Designing a minibinder for an Acinetobacter FCP1 homology domain-containing protein

This site on the Acinetobacter FCP1 homology domain-containing protein mixes charged loops with nonpolar side chains, so a binder must cover greasy surfaces without leaving buried charges unpaired. All structures and outcomes here are computational predictions, not measurements.

Target: MILLLDIDGVLETSPSWKKPEFLEDKFYKFNESSLKNLIEIIDKINPEIILTTTHRVNYNLMEWNQIFELRGIHVGKISKINDVKKAIDIKKRNVEIEEWFSNNRTAEFLILDDDKSLNELTDNLKNHWIQIDAMLGITESIKNQILEKINNFNYR

Starting 65-residue binder: QSEFEREEEAYRKKLRGIIKKFRDIVKENSGGDDDDDLEFKLMELLEKKLPMQTLIYLRKNPDVL

The predicted pose of the binder on its target:
């Protein structure tokens, strides 16, 4: 099971015009509800995490593991959606996900993202999108929706 | 809701002002570049001058550009 995971508007939910909080590693403090709910999802399904966040260009995978571990997130497998190295080269989120899917023909994935360009996904991919409210992050309702969607994949 | 919407609209207005200033700088230094070249140079300048949090906002809210 794969989770395509964004950070801004999913785990870090402060408005862009307000100063965010940081932990000692100088990365953002995550929304407490999002963090709790993500940890519960990970504990239940042991997913592969694929980072879609724009921040992915600033850290290697070892540094990403350290960022997550400091916040209590323990992931067996973490990777990035593509090998883009500079923020300016990152395409629209829907385009990056369509390209990822064209090279990764799997049915067992969900997209956790607030980016409204995902309304432009093909219907097949849009059906994998769990749309998140950027101000709320991963609520308990979103967690239950994720777990229900995963259960439906398993009984096909 | 209404306070949040007013704060965001003020932020968007501030960003449009900043972007206009950068756009004018790019245009003044261009020497007749076409619109696609000017837009690329603008995006390069914004990436160098704006915080990542602001760049992420602009990516998710391209109507501000």
């Amino acid at each position: 099971m794969i989770l395509l995971l964004d950070i801004d508007g999913v785990l870090e939910t402060s408005p862009s015009w307000k100063k965010p909080e940081f932990l000692e590693d100088k990365f953002y403090k995550f929304n407490e509800s999002s963090l709790k709910n993500l940890i519960e999802i990970i504990d239940k399904i042991n997913p592969e995490i694929i980072l879609t966040t724009t921040h992915r260009v600033n850290y290697n995978l070892m540094e990403w593991n350290q960022i997550f571990e400091l916040r209590g997130i323990h992931v067996g497998k973490i990777s990035k959606i593509n090998d883009v190295k500079k923020a300016i080269d990152i395409k629209k989120r829907n385009v990056e996900i369509e390209e990822w899917f064209s090279n990764n023909r799997t049915a067992e994935f969900l997209i956790l993202d607030d980016d409204k360009s995902l309304n432009e996904l093909t219907d097949n991919l849009k059906n994998h999108w769990i749309q998140i409210d950027a101000m709320l992050g991963i609520t308990e309702s979103i967690k239950n929706q994720i777990l229900e969607k995963i259960n439906n994949f398993n009984y096909r | 809701q209404s306070e949040f919407e007013r704060e965001e609209e003020a932020y968007r207005k501030k960003l449009r002002g900043i972007i206009k200033k950068f756009r004018d700088i790019v245009k003044e230094n261009s020497g007749g570049d076409d619109d696609d070249d000017l837009e690329f140079k603008l995006m390069e300048l914004l990436e160098k001058k704006l915080p990542m949090q602001t760049l992420i906002y602009l990516r998710k809210n391209p109507d501000v550009l």

Each step mutates the parent sequence, the best binder so far. Three-letter names denote target residues unless marked as the binder's.

1. Problem: What follows from phenylalanine 4 to aspartate, glutamate 8 to lysine and glutamine 53 to lysine? In helix 1, the phenylalanine packs against Pro15, Trp17 and Met135, and the glutamate against Trp17; in helix 3, the glutamine hydrogen-bonds to that loop's backbone. Solution: The variant is predicted to bind better and becomes the parent. Lysine 53 forms salt bridges with Asp8 and Glu12, aspartate 4 pairs with Lys18 and hydrogen-bonds to Trp17, and lysine 8 still touches Trp17. Complementary charges probably help, though no mutation is isolated.

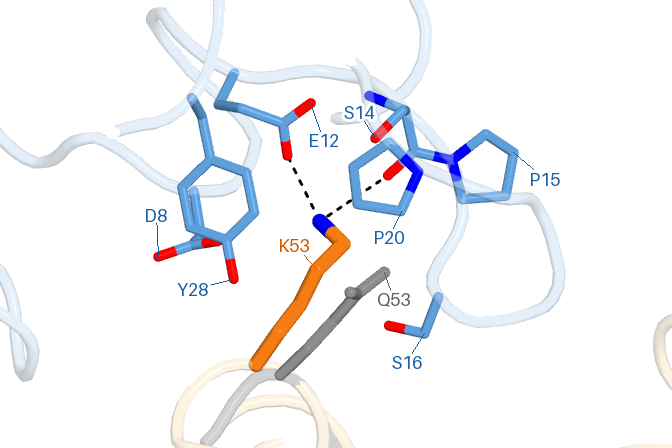
Glutamine 53 to lysine near Asp8, Glu12 and Ser14, with the old side chain gray, the new orange and target residues blue. Here and below, any dashes link polar atoms that lie close in one sampled model; some don't hold up in repeat predictions, and the text doesn't count them.

2. Problem: In helix 2, phenylalanine 40 rests on Ile88 and methionine 43 grazes it. What about phenylalanine 40 to tyrosine and methionine 43 to glutamine? Solution: Predicted binding improves, and both carry forward. Each packs against Ile88, and binder Lys60 regains packing on Asp114. Polar tips may suit this edge of the interface.

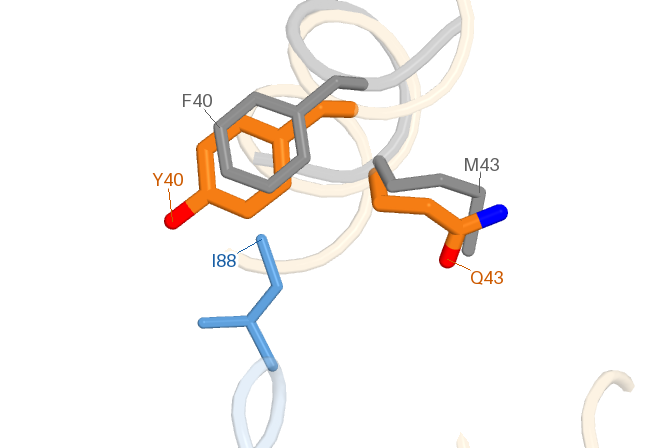
Phenylalanine 40 to tyrosine and methionine 43 to glutamine beside Ile88.

3. Problem: How does helix 3 take methionine 52 to phenylalanine, lysine 53 to alanine and isoleucine 56 to methionine? The lysine pairs with Asp8 and Glu12; the others cover Thr54 and His55. Solution: The design is predicted to bind far worse, with no reliable placement, so the parent stays. Lost charge pairing or crowding could be responsible.

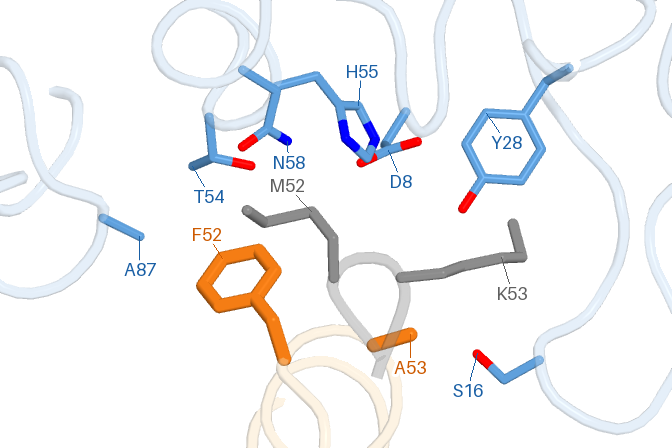
Lysine 53 to alanine and methionine 52 to phenylalanine near Asp8, Thr54 and His55.

4. Problem: Tyrosine 11, in helix 1, lies against Ser16 and Trp17; glutamate 28 has no steady contact. Do tyrosine 11 to phenylalanine and glutamate 28 to lysine matter? Solution: Predicted binding is about the same, and neither is kept. The ring packs as before, suggesting its hydroxyl is dispensable, and lysine 28 finds no partner.

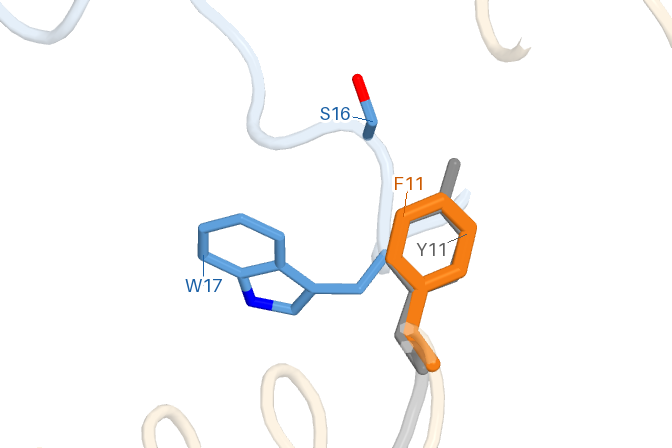
Tyrosine 11 to phenylalanine beside Ser16 and Trp17.

5. Problem: What comes of tyrosine 11 to glycine and glutamine 43 to asparagine, which shorten residues touching Trp17 and Ile88, respectively? Solution: This pair is predicted to bind far worse and is dropped. The model cannot place it confidently, plausibly because glycine removes the ring and destabilizes helices.

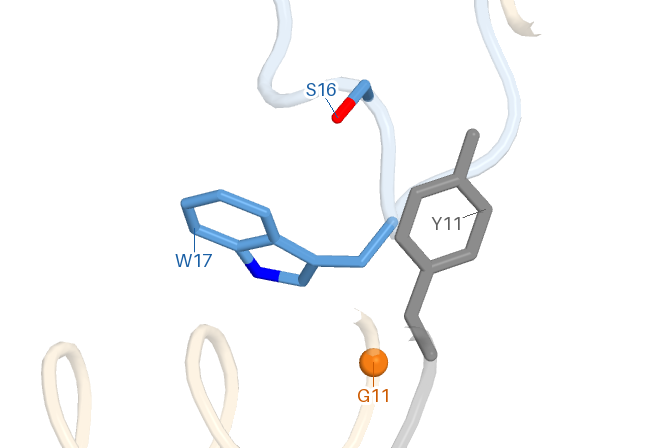
Tyrosine 11 to glycine beside Ser16 and Trp17.

6. Problem: Both tyrosines 11 and 57 touch Ser16, while arginine 59 in helix 3 hydrogen-bonds to the backbone of Ala87 and Ile90. What about tyrosine 11 to valine, tyrosine 57 to valine and arginine 59 to phenylalanine? Solution: Predicted binding is far worse, and the parent stands. No dependable pose emerges. Valines offer less surface, and phenylalanine cannot donate those hydrogen bonds; either may matter.

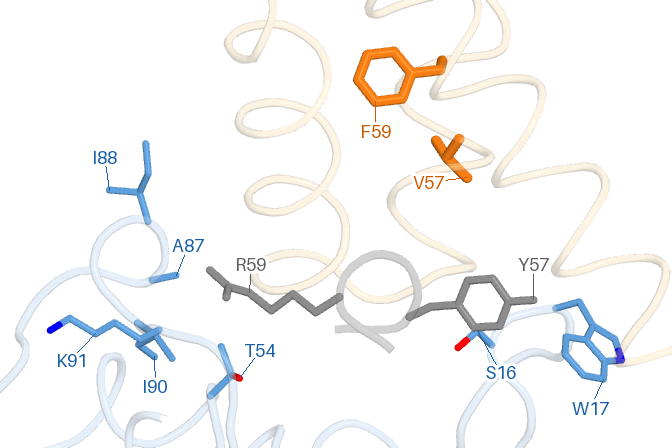
Arginine 59 to phenylalanine and tyrosine 57 to valine, overlaid on the parent's pose near Ser16, Ala87 and Ile90.

7. Problem: Lysine 8 touches Trp17, while glutamate 47 in helix 2 and arginine 59 bond to the backbone around Ile88. What follows from lysine 8 to arginine, glutamate 47 to glutamine and arginine 59 to asparagine? Solution: The variant is predicted to bind worse and is discarded. Positions 8 and 47 still pack, but those backbone bonds vanish, as does binder Gln43's contact. Asparagine is probably too short to replace arginine.

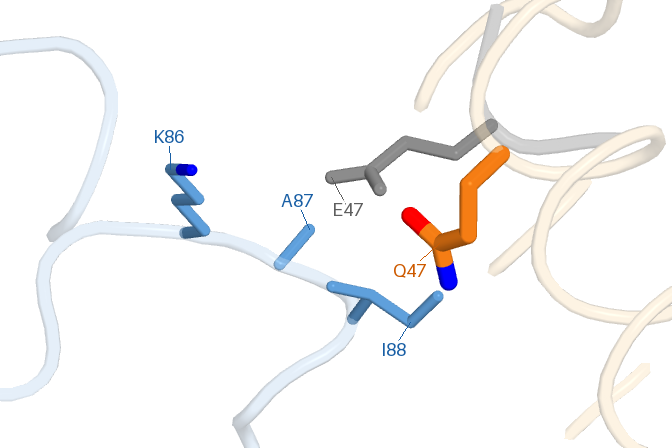
Glutamate 47 to glutamine beside Ala87 and Ile88.

8. Problem: What if tyrosine 11 to phenylalanine, against Ser16 and Trp17, accompanies glutamate 44 to alanine, against Ile88? Solution: Predicted binding hardly changes, so the parent remains. The ring keeps its contacts, alanine only brushes Ile88, and binder Lys53 loses its Asp8 salt bridge. Neither loss appears critical.

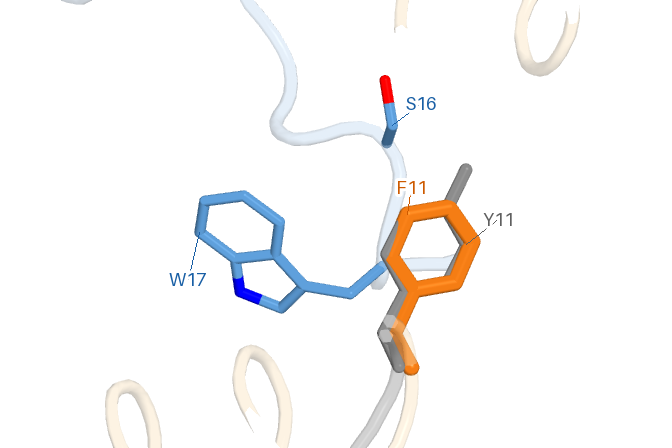
Tyrosine 11 to phenylalanine against Ser16 and Trp17.

9. Problem: Tyrosine 11 touches Trp17, glutamate 47 packs on Ala87 and Ile88, and isoleucine 56 meets Asp8, Thr54 and His55. How do tyrosine 11 to phenylalanine, glutamate 47 to isoleucine and isoleucine 56 to threonine fare? Solution: Together they are predicted to bind better, giving a new parent. Isoleucine 47 keeps the packing without the backbone bond, threonine 56 hydrogen-bonds to Thr54, and binder Arg59 packs on Ile90. Phenylalanine looked neutral earlier, so better-matched polarity at 47 or 56 is the likelier cause.

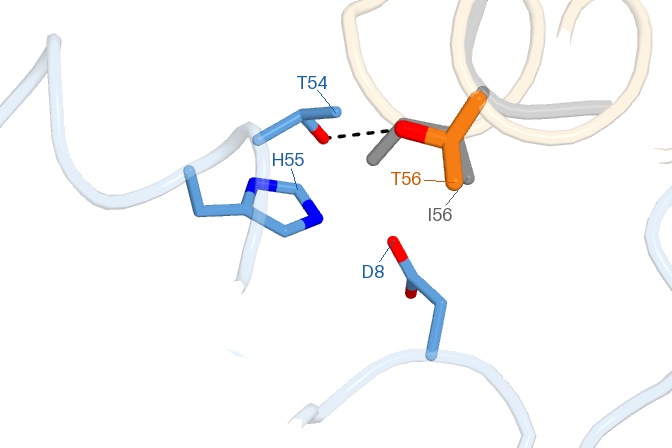
Isoleucine 56 to threonine near Asp8, Thr54 and His55.

10. Problem: Aspartate 4 pairs with Lys18, lysine 53 with Glu12, and lysine 60, in helix 3, with Asp6 and Asp114. What about aspartate 4 to leucine, lysine 53 to phenylalanine and lysine 60 to arginine? Solution: Binding is predicted to be far worse, without a trustworthy pose, and none is retained. Removing charges at 4 and 53 may be costly, and arginine may fit poorly.

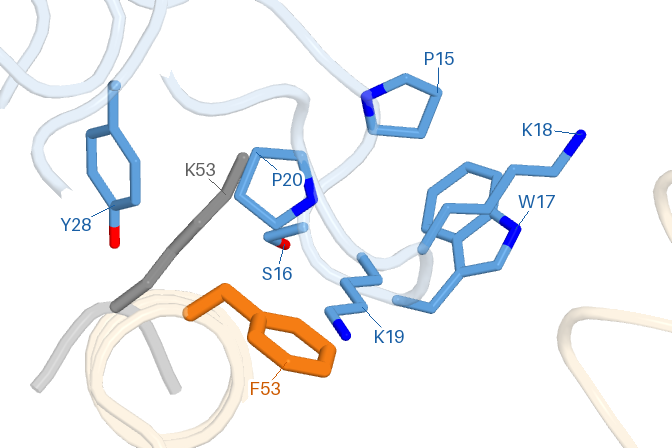
Lysine 53 to phenylalanine near Ser16, Pro20 and Tyr28.

11. Problem: Neither aspartate 34, in a loop, nor leucine 38, in helix 2, steadily touches the target. What do aspartate 34 to glycine and leucine 38 to lysine do? Solution: Predicted binding stays about level, and the parent is unchanged. The replacements also lack steady contacts, which probably explains this.

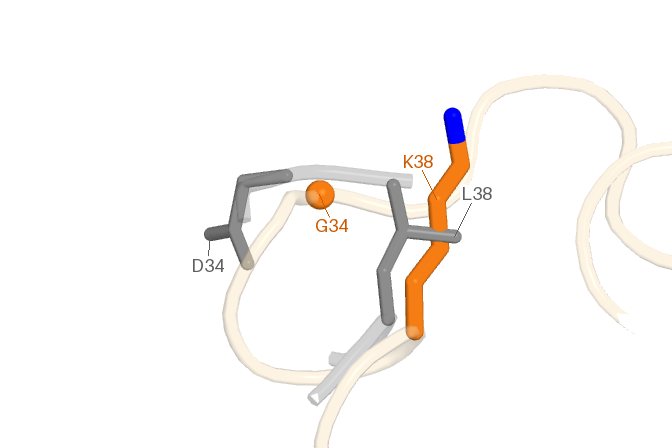
Aspartate 34 to glycine and leucine 38 to lysine, with no target residue near enough to draw.

12. Problem: What follows from phenylalanine 11 to isoleucine at Trp17, methionine 52 to leucine at Thr54 and His55, and lysine 60 to tyrosine at Asp6 and Asp114? Solution: The design is predicted to bind far worse and is set aside. Its placement is uncertain. A bulky, neutral ring among aspartates is one likely liability.

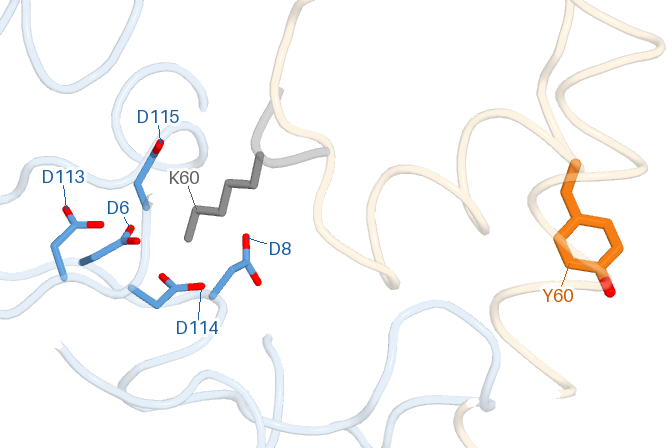
Lysine 60 to tyrosine, overlaid on the parent's pose near Asp6, Asp114 and Asp115.

13. Problem: Glutamate 7 in helix 1 pairs with Lys18, and phenylalanine 11 and tyrosine 57 touch Ser16. What about glutamate 7 to glycine, phenylalanine 11 to tyrosine and tyrosine 57 to phenylalanine? Solution: Worse binding is predicted, so the parent holds. Both rings still pack, but the salt bridge disappears and binder Asp4 leaves Trp17, perhaps because glycine loosens the helix.

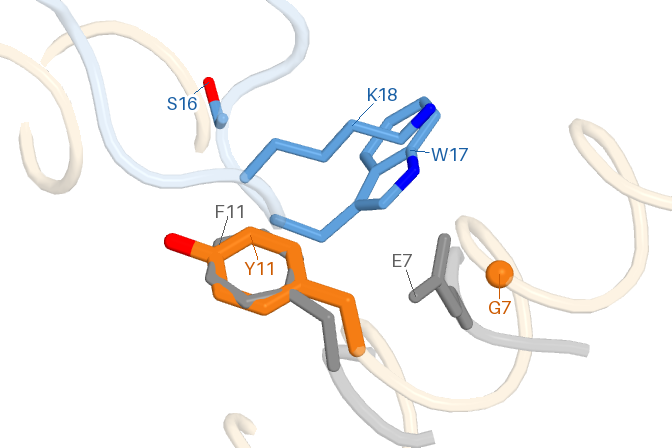
Phenylalanine 11 to tyrosine and glutamate 7 to glycine near Ser16, Trp17 and Lys18.

14. Problem: How do lysine 53 to arginine, tyrosine 57 to leucine and arginine 59 to glutamate fare, replacing partners of Glu12, Ser16 and the Ala87 and Ile90 backbone, respectively? Solution: They are predicted to bind far worse and are abandoned. No convincing pose results. Glutamate cannot donate hydrogen bonds to backbone carbonyls, though the other mutations may share responsibility.

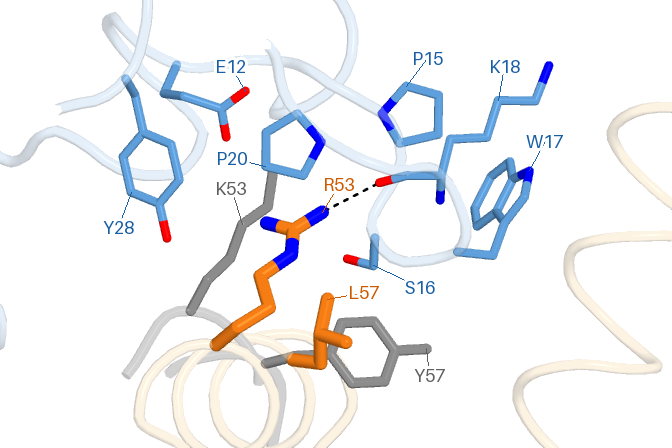
Lysine 53 to arginine and tyrosine 57 to leucine near Glu12, Ser16 and Tyr28.

15. Problem: Glutamate 44 skims Ile88, methionine 52 covers Thr54 and His55, and arginine 59 holds Ala87 and Ile90. What about glutamate 44 to aspartate, methionine 52 to leucine and arginine 59 to alanine? Solution: Predicted binding falls sharply, and the parent stays. Aspartate and leucine both pack, but alanine has no steady contact and binder Lys53 loses some contact with Ser14 and Ser16. The missing arginine is the leading suspect.

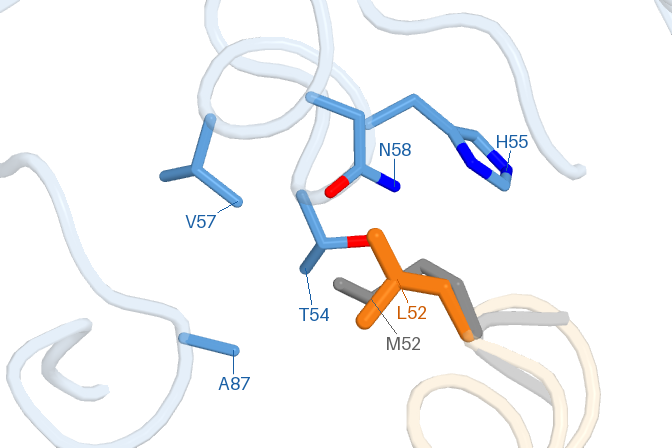
Methionine 52 to leucine beside Thr54 and His55.

16. Problem: Lysine 8 and phenylalanine 11 pack on Trp17, while glutamine 43 now just grazes Ile88. What comes of lysine 8 to methionine, phenylalanine 11 to methionine and glutamine 43 to tryptophan? Solution: The variant is predicted to bind far worse and is not kept. The methionines still pack and tryptophan adds little, while binder Asp4 leaves Trp17 and binder Lys53 loses a bond to Ser14. These shifts only partly explain so large a drop.

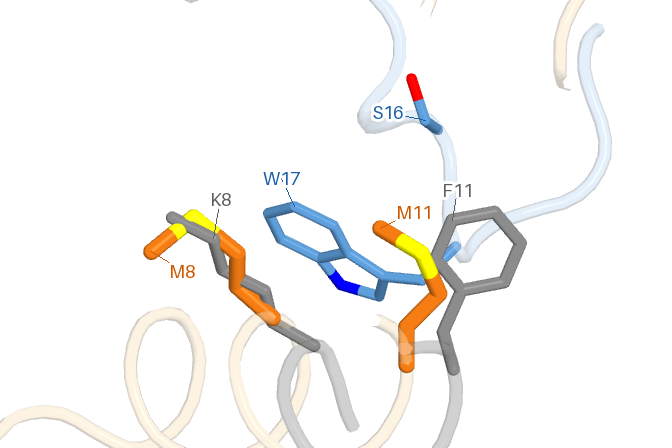
Phenylalanine 11 to methionine and lysine 8 to methionine beside Ser16 and Trp17.

The best design combines steps 1, 2 and 9, and is predicted to bind far better than the start, with a confidently modelled interface.

Final binder: QSEDEREKEAFRKKLRGIIKKFRDIVKENSGGDDDDDLEYKLQELLIKKLPMKTLTYLRKNPDVL

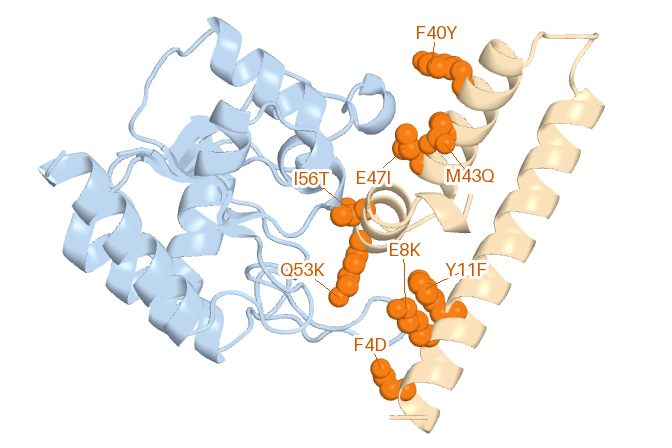
The final complex, with the target pale blue, the binder pale orange and mutated side chains as orange spheres.

Because mutations came in groups, individual preferences remain inferences. In helix 3, the predictions favor lysines at 53 and 60 for the target's acidic loops, arginine at 59 for the Ala87 and Ile90 backbone, and methionine 52 and threonine 56 against Thr54. They favor aromatic rings at 11 and 57 along the Ser16 loop, acids at 4 and 7 facing Lys18, and lysine 8 beside Trp17. Tyrosine 40 and isoleucine 47 suit Ile88. They argue against glycine in helix 1, nonaromatic residues at 11 or 57, and replacing the binder's Lys53, Arg59 or Lys60, even with like charge.